Student: A phenylalanine on a proline-rich loop marks this site on a bacterial peptidyl-prolyl cis-trans isomerase.

The target is: MAEGLGIEDVKEGTGEEARAGHQVTVHYVGTLTNGNKFDASRDRGPQGFSFKLGAGQVIKGWDEGVAGMRVGGVRKLTIPPELGYGARGFPPVIPPGSTLLFEVELLAVK

The starting nanobody is: QVQLVESGGGLVQAGGSLRLSCAASGSISRVLTYGWYRQAPGKERELVAAISTKSGSTYYADSVKGRFTISRDNAKNTVYLQMNSLKPEDTAVYYCAAALSVLGPDYWGQGTQVTVSS

Modelled complex:
Amino acid sequence: MAEGLGIEDVKEGTGEEARAGHQVTVHYVGTLTNGNKFDASRDRGPQGFSFKLGAGQVIKGWDEGVAGMRVGGVRKLTIPPELGYGARGFPPVIPPGSTLLFEVELLAVK
Amino acid sequence: QVQLVESGGGLVQAGGSLRLSCAASGSISRVLTYGWYRQAPGKERELVAAISTKSGSTYYADSVKGRFTISRDNAKNTVYLQMNSLKPEDTAVYYCAAALSVLGPDYWGQGTQVTVSS
């Protein structure tokens, strides 16, 4: 049952480590494998996007891929469809069966 | 904050048409997509049609392709669902939804009932 979640740390954070149960705040950019950007948190302002890590509030690839980041860090995630939006996608923005590429910056852990 | 108010529902004969409207107000400049969902009694809410505010690209569920059209009037901040050739299986409460990101709809209207009689 191994899934192909890709994780690449672009910048190591020096702050608090994000763990399941924490409320975390991130900035992110999401792109499809063809290069099309489908979402970016900075398009909505500088505050970032907050969620409870490990709680299923976000796609599984994020709950798995953001865990272990430290504040100030930047991580690239390659999320296969089974850890993302699957066969359904998020139409019309994310087609069915899409692999998702995210760059995630961890801003805060509470 | 985004507020969504649906209108245009009602009772209609099979084969008939209705146009649903969704008036959007508040902090709408950041909305990524608008969608129309429907929920029949005892069933899960399903996405019927959606439109991207960035590209204008549309999506339709297979069950409504060729019969329903989603559109926007940006001057009125209103999203429409034109429903033609209605069938009894289209009977449901129809909801307008706004998503700020691909993480899902963030705002919902109260819904408008559509009843299609045979």
């Amino acid at each position: 049952m191994a899934e192909g979640l890709g994780i690449e740390d672009v910048k190591e954070g020096t702050g608090e480590e994000a763990r399941a149960g924490h409320q975390v705040t991130v900035h992110y950019v999401g792109t499809l494998t063809n290069g099309n950007k489908f979402d970016a948190s900075r398009d909505r302002g500088p505050q970032g996007f907050s969620f409870k890590l490990g709680a299923g509030q976000v796609i599984k690839g994020w709950d798995e891929g953001v865990a272990g980041m430290r504040v100030g860090g930047v991580r690239k995630l390659t999320i296969p469809p089974e850890l993302g939006y699957g066969a359904r996608g998020f139409p019309p923005v994310i087609p069915p069966g899409s692999t998702l590429l995210f760059e995630v910056e961890l801003l805060a852990v509470k | 904050q985004v507020q969504l108010v649906e209108s245009g529902g009602g009772l209609v004969q099979a084969g008939g048409s209705l146009r649903l409207s969704c008036a959007a107000s508040g902090s709408i400049s950041r909305v990524l997509t608008y969608g129309w969902y429907r929920q029949a009694p005892g069933k899960e809410r399903e996405l019927v049609a959606a439109i991207s505010t960035k590209s204008g690209s549309t999506y339709y569920a297979d069950s409504v392709k060729g019969r329903f059209t989603i559109s926007r009037d940006n001057a009125k901040n209103t999203v429409y669902l034109q429903m033609n050739s209605l069938k009894p299986e289209d009977t449901a409460v129809y909801y307008c939804a706004a998503a700020l990101s691909v993480l899902g709809p963030d705002y919902w209207g109260q819904g408008t009932q559509v009843t299609v009689s045979s």

Numbering each chain sequentially, how do they meet?

Tutor: The binder's CDR3 sets Val102 against that phenylalanine, target Phe90, and Leu103 against target Phe49 and Val58, while CDR2 covers target Pro91 and Pro92. All structures and outcomes here are computed predictions, untested by experiment.

Student: With that nanobody as the reference, what does the CDR3 swap Val102→Thr do?

Tutor: Predicted binding is essentially unchanged, so valine stays. Threonine keeps the backbone hydrogen bonds to target Asp39 and Tyr85 and adds a side-chain bond to Tyr85, but trades packing on Asp39 for Val93. Gains and losses may cancel.

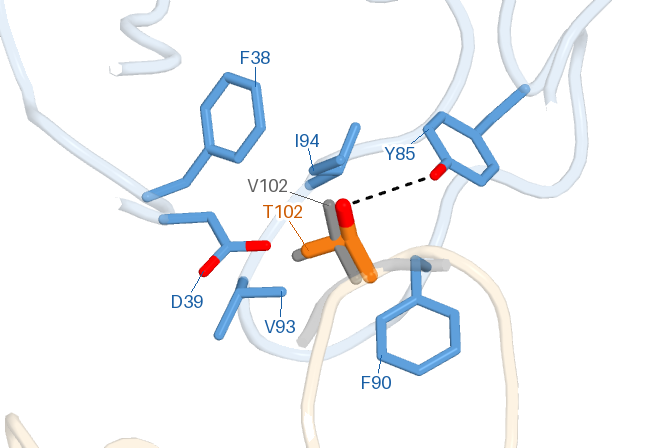
Val102→Thr, old side chain gray and new orange, with target Asp39, Tyr85 and Phe90 in blue. Only one of the repeated predictions is pictured each time, with dashes for its possible hydrogen bonds; only those that persist from model to model count as bonds in the text.

Student: And Thr33→Tyr/Ser57→Thr, in CDR1 and CDR2?

Tutor: The pair is expected to hurt badly. Thr33 grazes the target's Phe90 loop and Ser57 rests on its Pro92, but the variant cannot be placed reliably. Crowding is plausible, from either swap.

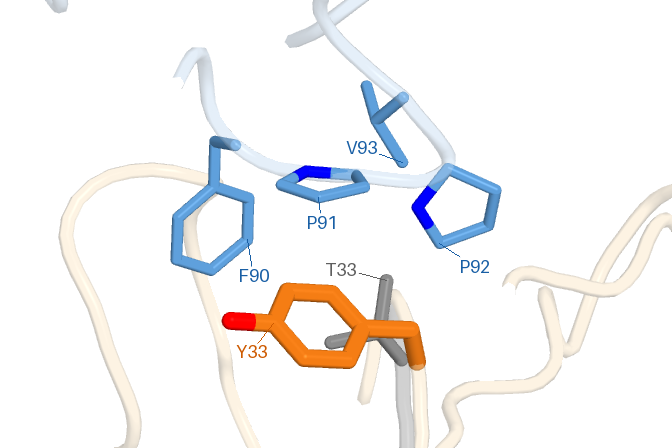
Thr33→Tyr, laid onto the earlier pose, near target Phe90, Pro92 and Val93.

Student: What about Gly104→Ser in CDR3?

Tutor: It is predicted to boost binding and becomes the reference. Glycine skims target Phe90, and serine only brushes target Phe49. However, binder Leu103 now reaches target Tyr28 and Trp62, and binder Thr33 meets target Val93. Serine, being less flexible, may settle the loop into a better fit.

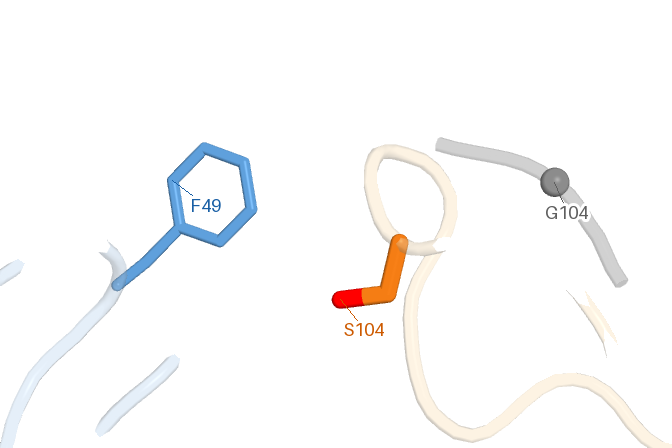
Gly104→Ser near target Phe49, with the old binder laid onto the new pose.

Student: How does Tyr59→Val in CDR2 fare?

Tutor: This step is expected to hurt. Tyrosine spans target Pro91 and Pro92, whereas valine reaches only Pro91. Among other rearrangements, binder Leu47 leaves that proline and binder Leu100 loses its backbone bond to target Arg44, so the cost may be partly indirect.

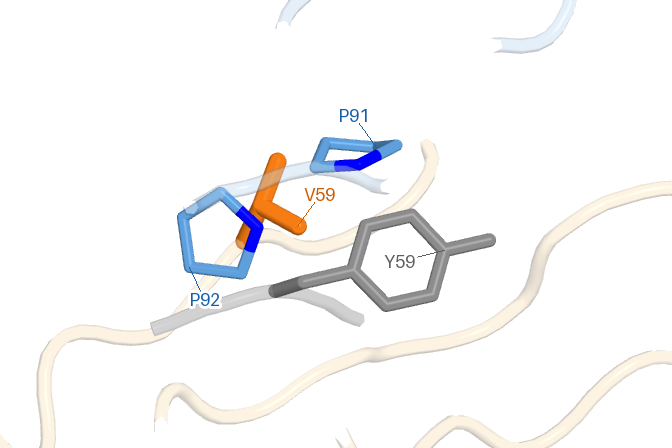
Tyr59→Val beside target Pro91 and Pro92.

Student: And Tyr59→Arg/Leu103→Arg, in CDR2 and CDR3?

Tutor: Binding is predicted to diminish sharply, with no dependable pose. Leu103 occupies a pocket of target Tyr28, Phe49, Val58 and Trp62, where burying a charge is probably costly, though this step cannot separate the swaps.

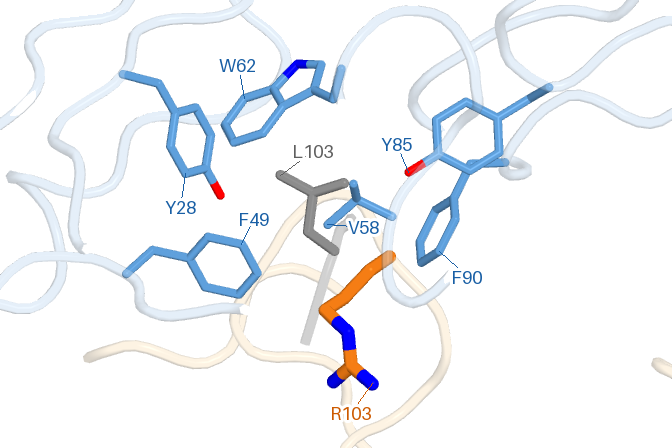
Leu103→Arg, laid onto the earlier pose, among target Tyr28, Phe49, Val58 and Trp62.

Student: What about Leu103→Ile alone?

Tutor: That too is expected to hurt greatly. Leucine's pocket contacts give way to an uncertain placement. Isoleucine is just as greasy but branches nearer the backbone, which suggests that shape matters here.

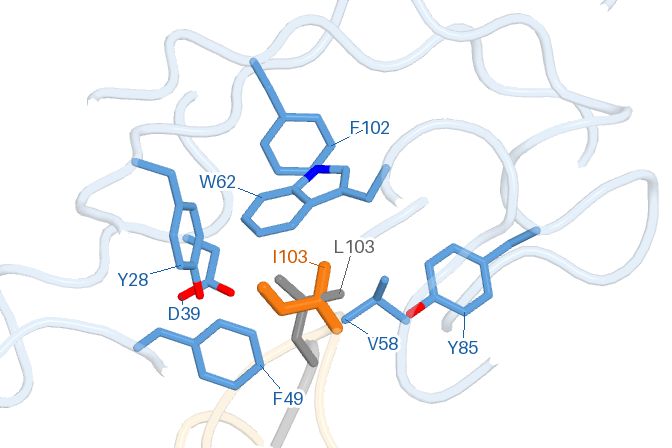
Leu103→Ile with target Tyr28, Phe49, Val58 and Trp62.

Student: And Leu32→Ile in CDR1?

Tutor: It is predicted to diminish binding. Both side chains skim target Phe38 and Asp39, but isoleucine loses a light touch on Val93, and binder Val102 stops packing against Asp39. The altered branching may nudge CDR3.

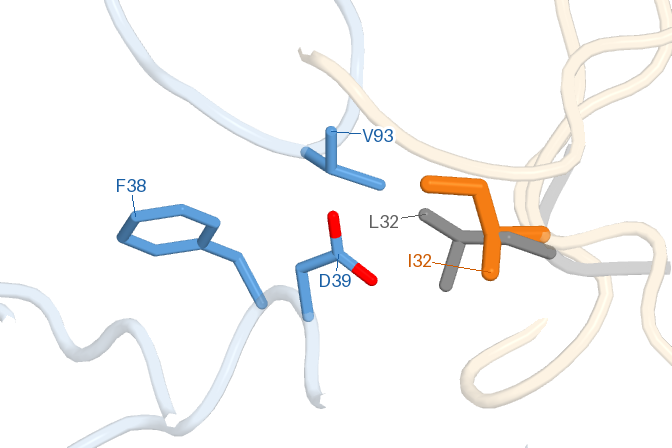
Leu32→Ile near target Phe38, Asp39 and Val93.

Student: What comes of Ala99→Phe/Ser101→Asn in CDR3?

Tutor: Together they are expected to hurt. Phenylalanine meets target Phe90 as alanine does, and asparagine presses closer than serine to target Asp39 and Arg44, but binder Thr33 loses target Val93. The added bulk may disturb the fit nearby.

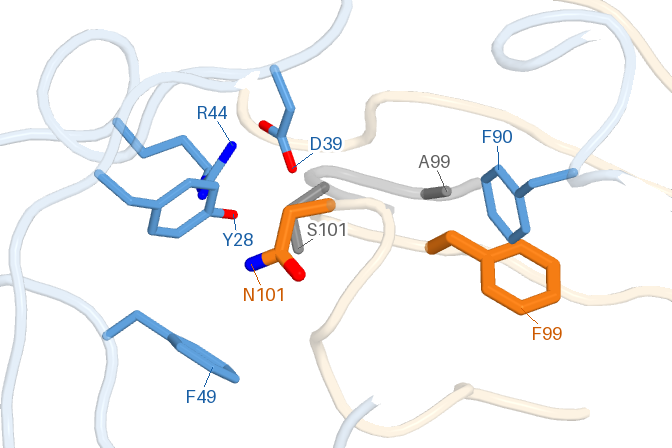
Ala99→Phe/Ser101→Asn with target Asp39, Arg44 and Phe90.

Student: And Lys54→Val/Ser104→Phe, in CDR2 and CDR3?

Tutor: They are predicted to diminish binding greatly. Valine removes a positive charge near target Lys37, and phenylalanine lies against target Phe49, which serine only brushes. Both look favorable, and contacts elsewhere are both gained and lost, so the size of the drop is unexplained.

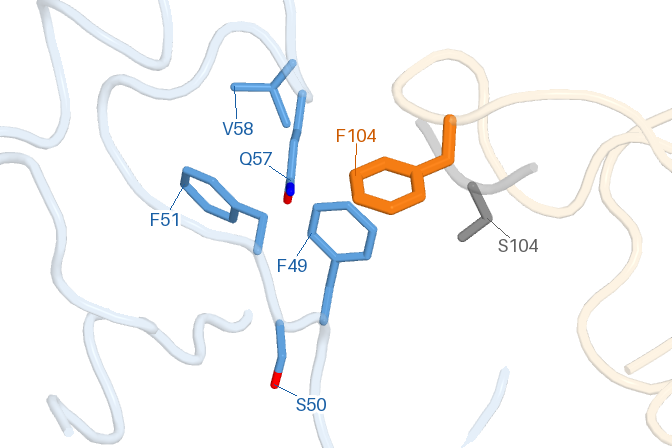
Ser104→Phe near target Phe49, Phe51 and Val58.

Student: What does Arg30→Leu in CDR1 do?

Tutor: It is expected to help and joins the reference. Either residue lies against target Arg44, but leucine can cover that arginine's hydrocarbon stem without bringing another positive charge, which probably relieves repulsion.

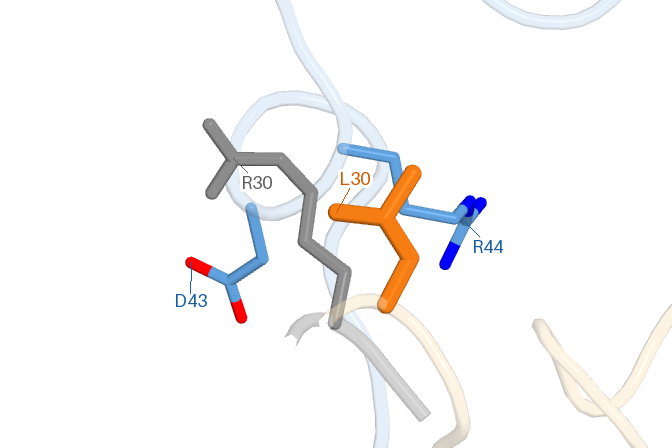
Arg30→Leu beside target Asp43 and Arg44.

Student: What about Val102→Thr on this reference?

Tutor: Now it is predicted to boost binding, and it is kept. Threonine preserves valine's packing and backbone bonds, and this time its hydroxyl bonds to target Asp39 instead of Tyr85. The binder's Ser104 and Leu30 may position it differently, so a swap's value can depend on its background.

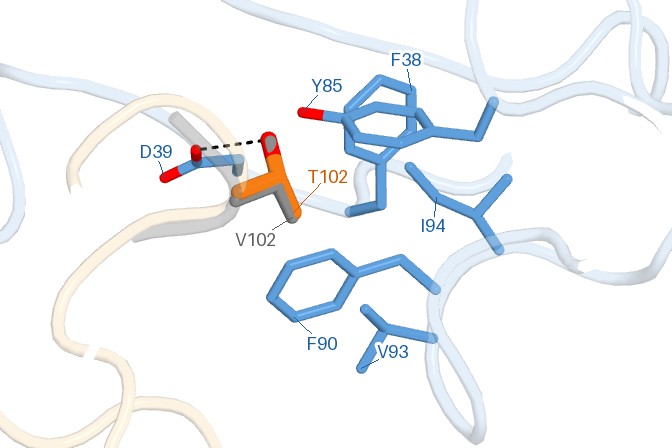
Val102→Thr among target Phe38, Asp39, Tyr85 and Phe90.

Student: And Ala99→Met/Ser101→Val in CDR3?

Tutor: This step is expected to hurt severely. Methionine adds contact with target Tyr85, and valine presses on target Tyr28 and Asp39, but the binder shifts. Its Leu100 loses the bond to target Arg44 and its Thr102 leaves target Phe38. The larger residues seem to displace the loop.

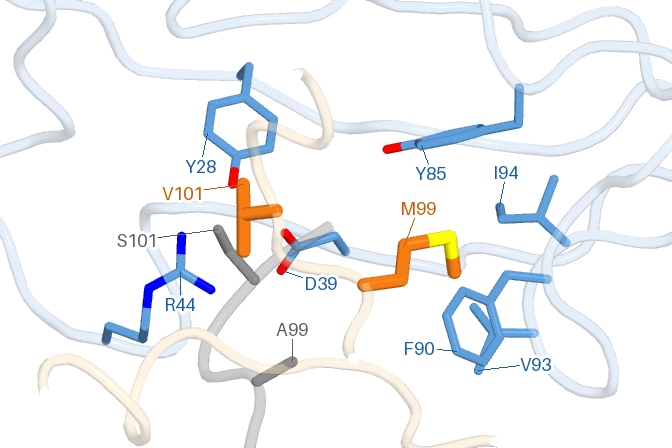
Ala99→Met/Ser101→Val with target Tyr28, Asp39, Tyr85 and Phe90.

Student: How about Ser52→Thr in CDR2?

Tutor: Binding is predicted to diminish steeply. Serine grazes target Pro92 and Val93, while threonine leans on Pro92. Binder Thr33 then loses target Val93, and binder Thr102 its packing on target Tyr85. The extra methyl may act as a wedge.

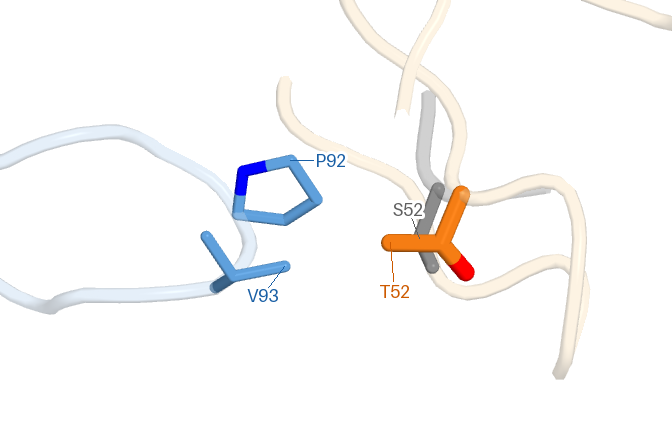
Ser52→Thr beside target Pro92 and Val93.

Student: And Tyr59→Ala in CDR2?

Tutor: The prediction is about level, so the reference stands. Alanine keeps target Pro92 and gives up Pro91. The ring thus seems dispensable, and valine's earlier penalty may reflect its branching or the different background.

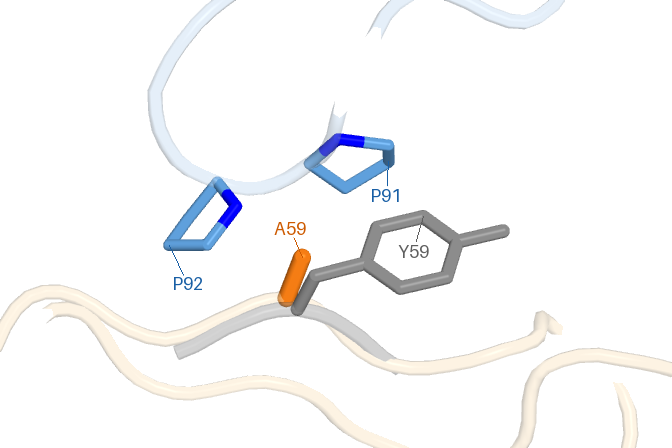
Tyr59→Ala with target Pro91 and Pro92.

Student: What of Ser57→Val/Ser101→Tyr, in CDR2 and CDR3?

Tutor: They are expected to hurt badly, and no trustworthy pose emerges. Ser57 rests on target Pro92, and Ser101 sits lightly among target Tyr28, Asp39, Arg44 and Phe90. Tyrosine may not fit there, though valine could share the blame.

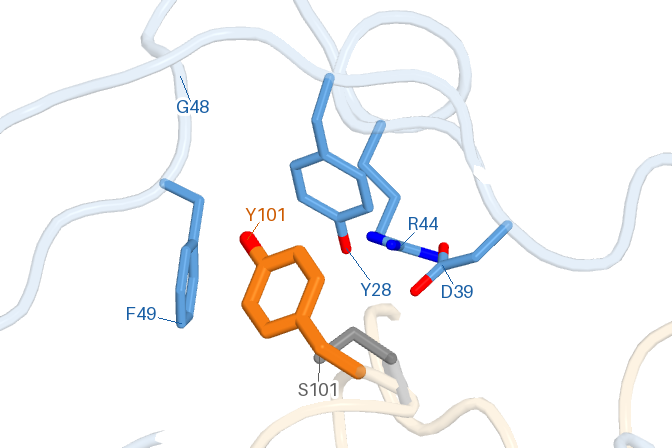
Ser101→Tyr near target Tyr28, Asp39 and Arg44.

Student: And Leu100→Asp in CDR3?

Tutor: It is predicted to diminish binding greatly. The backbone bond to target Arg44 persists and no salt bridge appears, so the contacts offer no explanation. Perhaps leucine supports the loop's own shape.

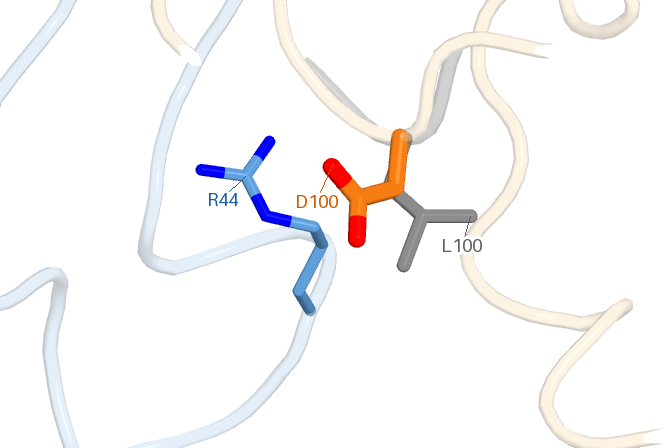
Leu100→Asp beside target Arg44.

Student: What does Ser52→Met in CDR2 do?

Tutor: The swap is expected to hurt severely. Serine's light touch on target Pro92 and Val93 gives way to a complex too uncertain to read. As with threonine, lack of room is a likely reason.

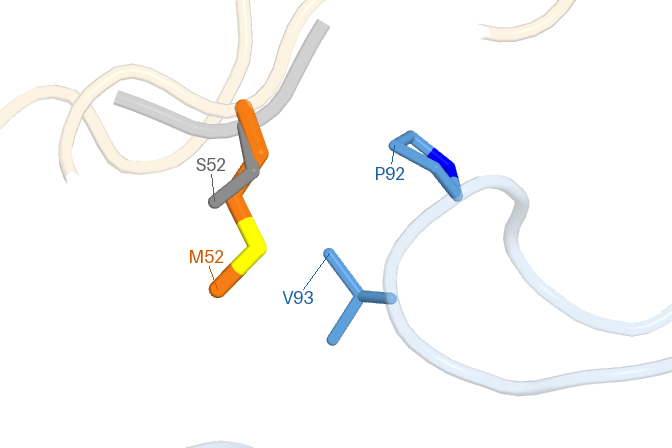
Ser52→Met near target Pro92 and Val93.

Student: And Ile28→Val/Tyr59→Trp, in CDR1 and CDR2?

Tutor: The pair is predicted to boost binding and is carried forward. Neither residue at binder position 28 touches the target consistently, while tryptophan, like tyrosine, covers target Pro91 and Pro92. Its broader ring may suit the prolines, but neither swap is assessed alone.

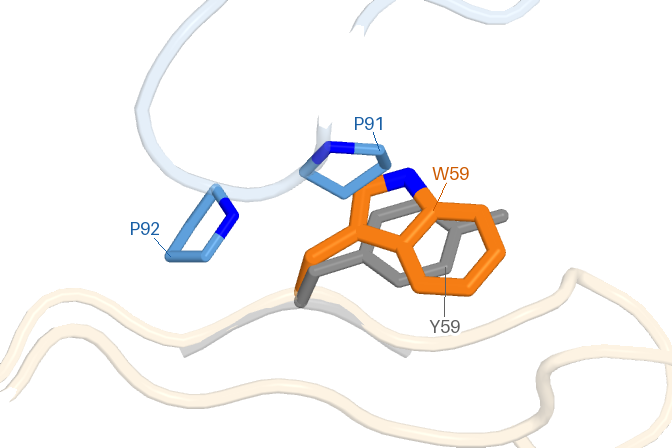
Tyr59→Trp against target Pro91 and Pro92.

Student: Which design comes out best overall?

Tutor: The one carrying Ile28→Val/Arg30→Leu/Tyr59→Trp/Val102→Thr/Gly104→Ser, which has a confidently modelled interface and is predicted to bind far better than the start.

Its sequence is: QVQLVESGGGLVQAGGSLRLSCAASGSVSLVLTYGWYRQAPGKERELVAAISTKSGSTWYADSVKGRFTISRDNAKNTVYLQMNSLKPEDTAVYYCAAALSTLSPDYWGQGTQVTVSS

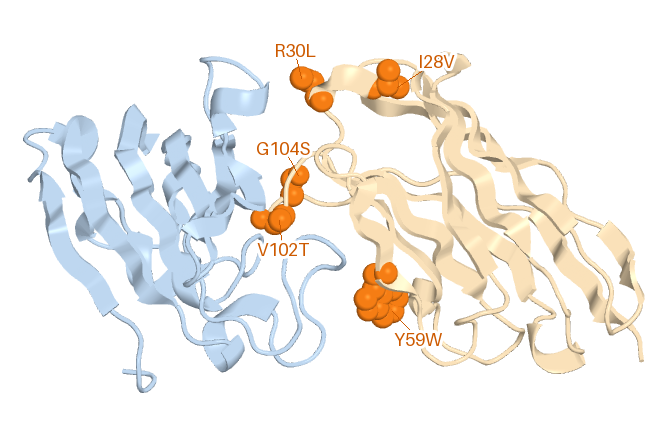
The final complex, target pale blue and binder pale orange, with side chains that differ from the start as orange spheres.

Student: So what does this target want from a binder?

Tutor: The predictions favor an interface carried by CDR3. Binder Thr102 packs among target Phe38, Tyr85, Phe90 and Ile94 while hydrogen bonding to Asp39 and Tyr85. Binder Leu103 fills the hydrophobic pocket of target Tyr28, Phe49, Val58, Ile59 and Trp62, with leucine at binder position 100 and serine at 104 flanking these anchors. At the edges, they favor an uncharged leucine at 30 against target Arg44 and, alongside valine at 28, tryptophan at 59 over the target's prolines, although alanine is tolerated there.

They favor keeping binder Ser52 small, and probably positions 33, 57, 99 and 101 too, though that evidence comes from paired swaps. They argue against isoleucine at 32 or 103, valine at 59, aspartate at 100 and, less certainly, a charge in the hydrophobic pocket.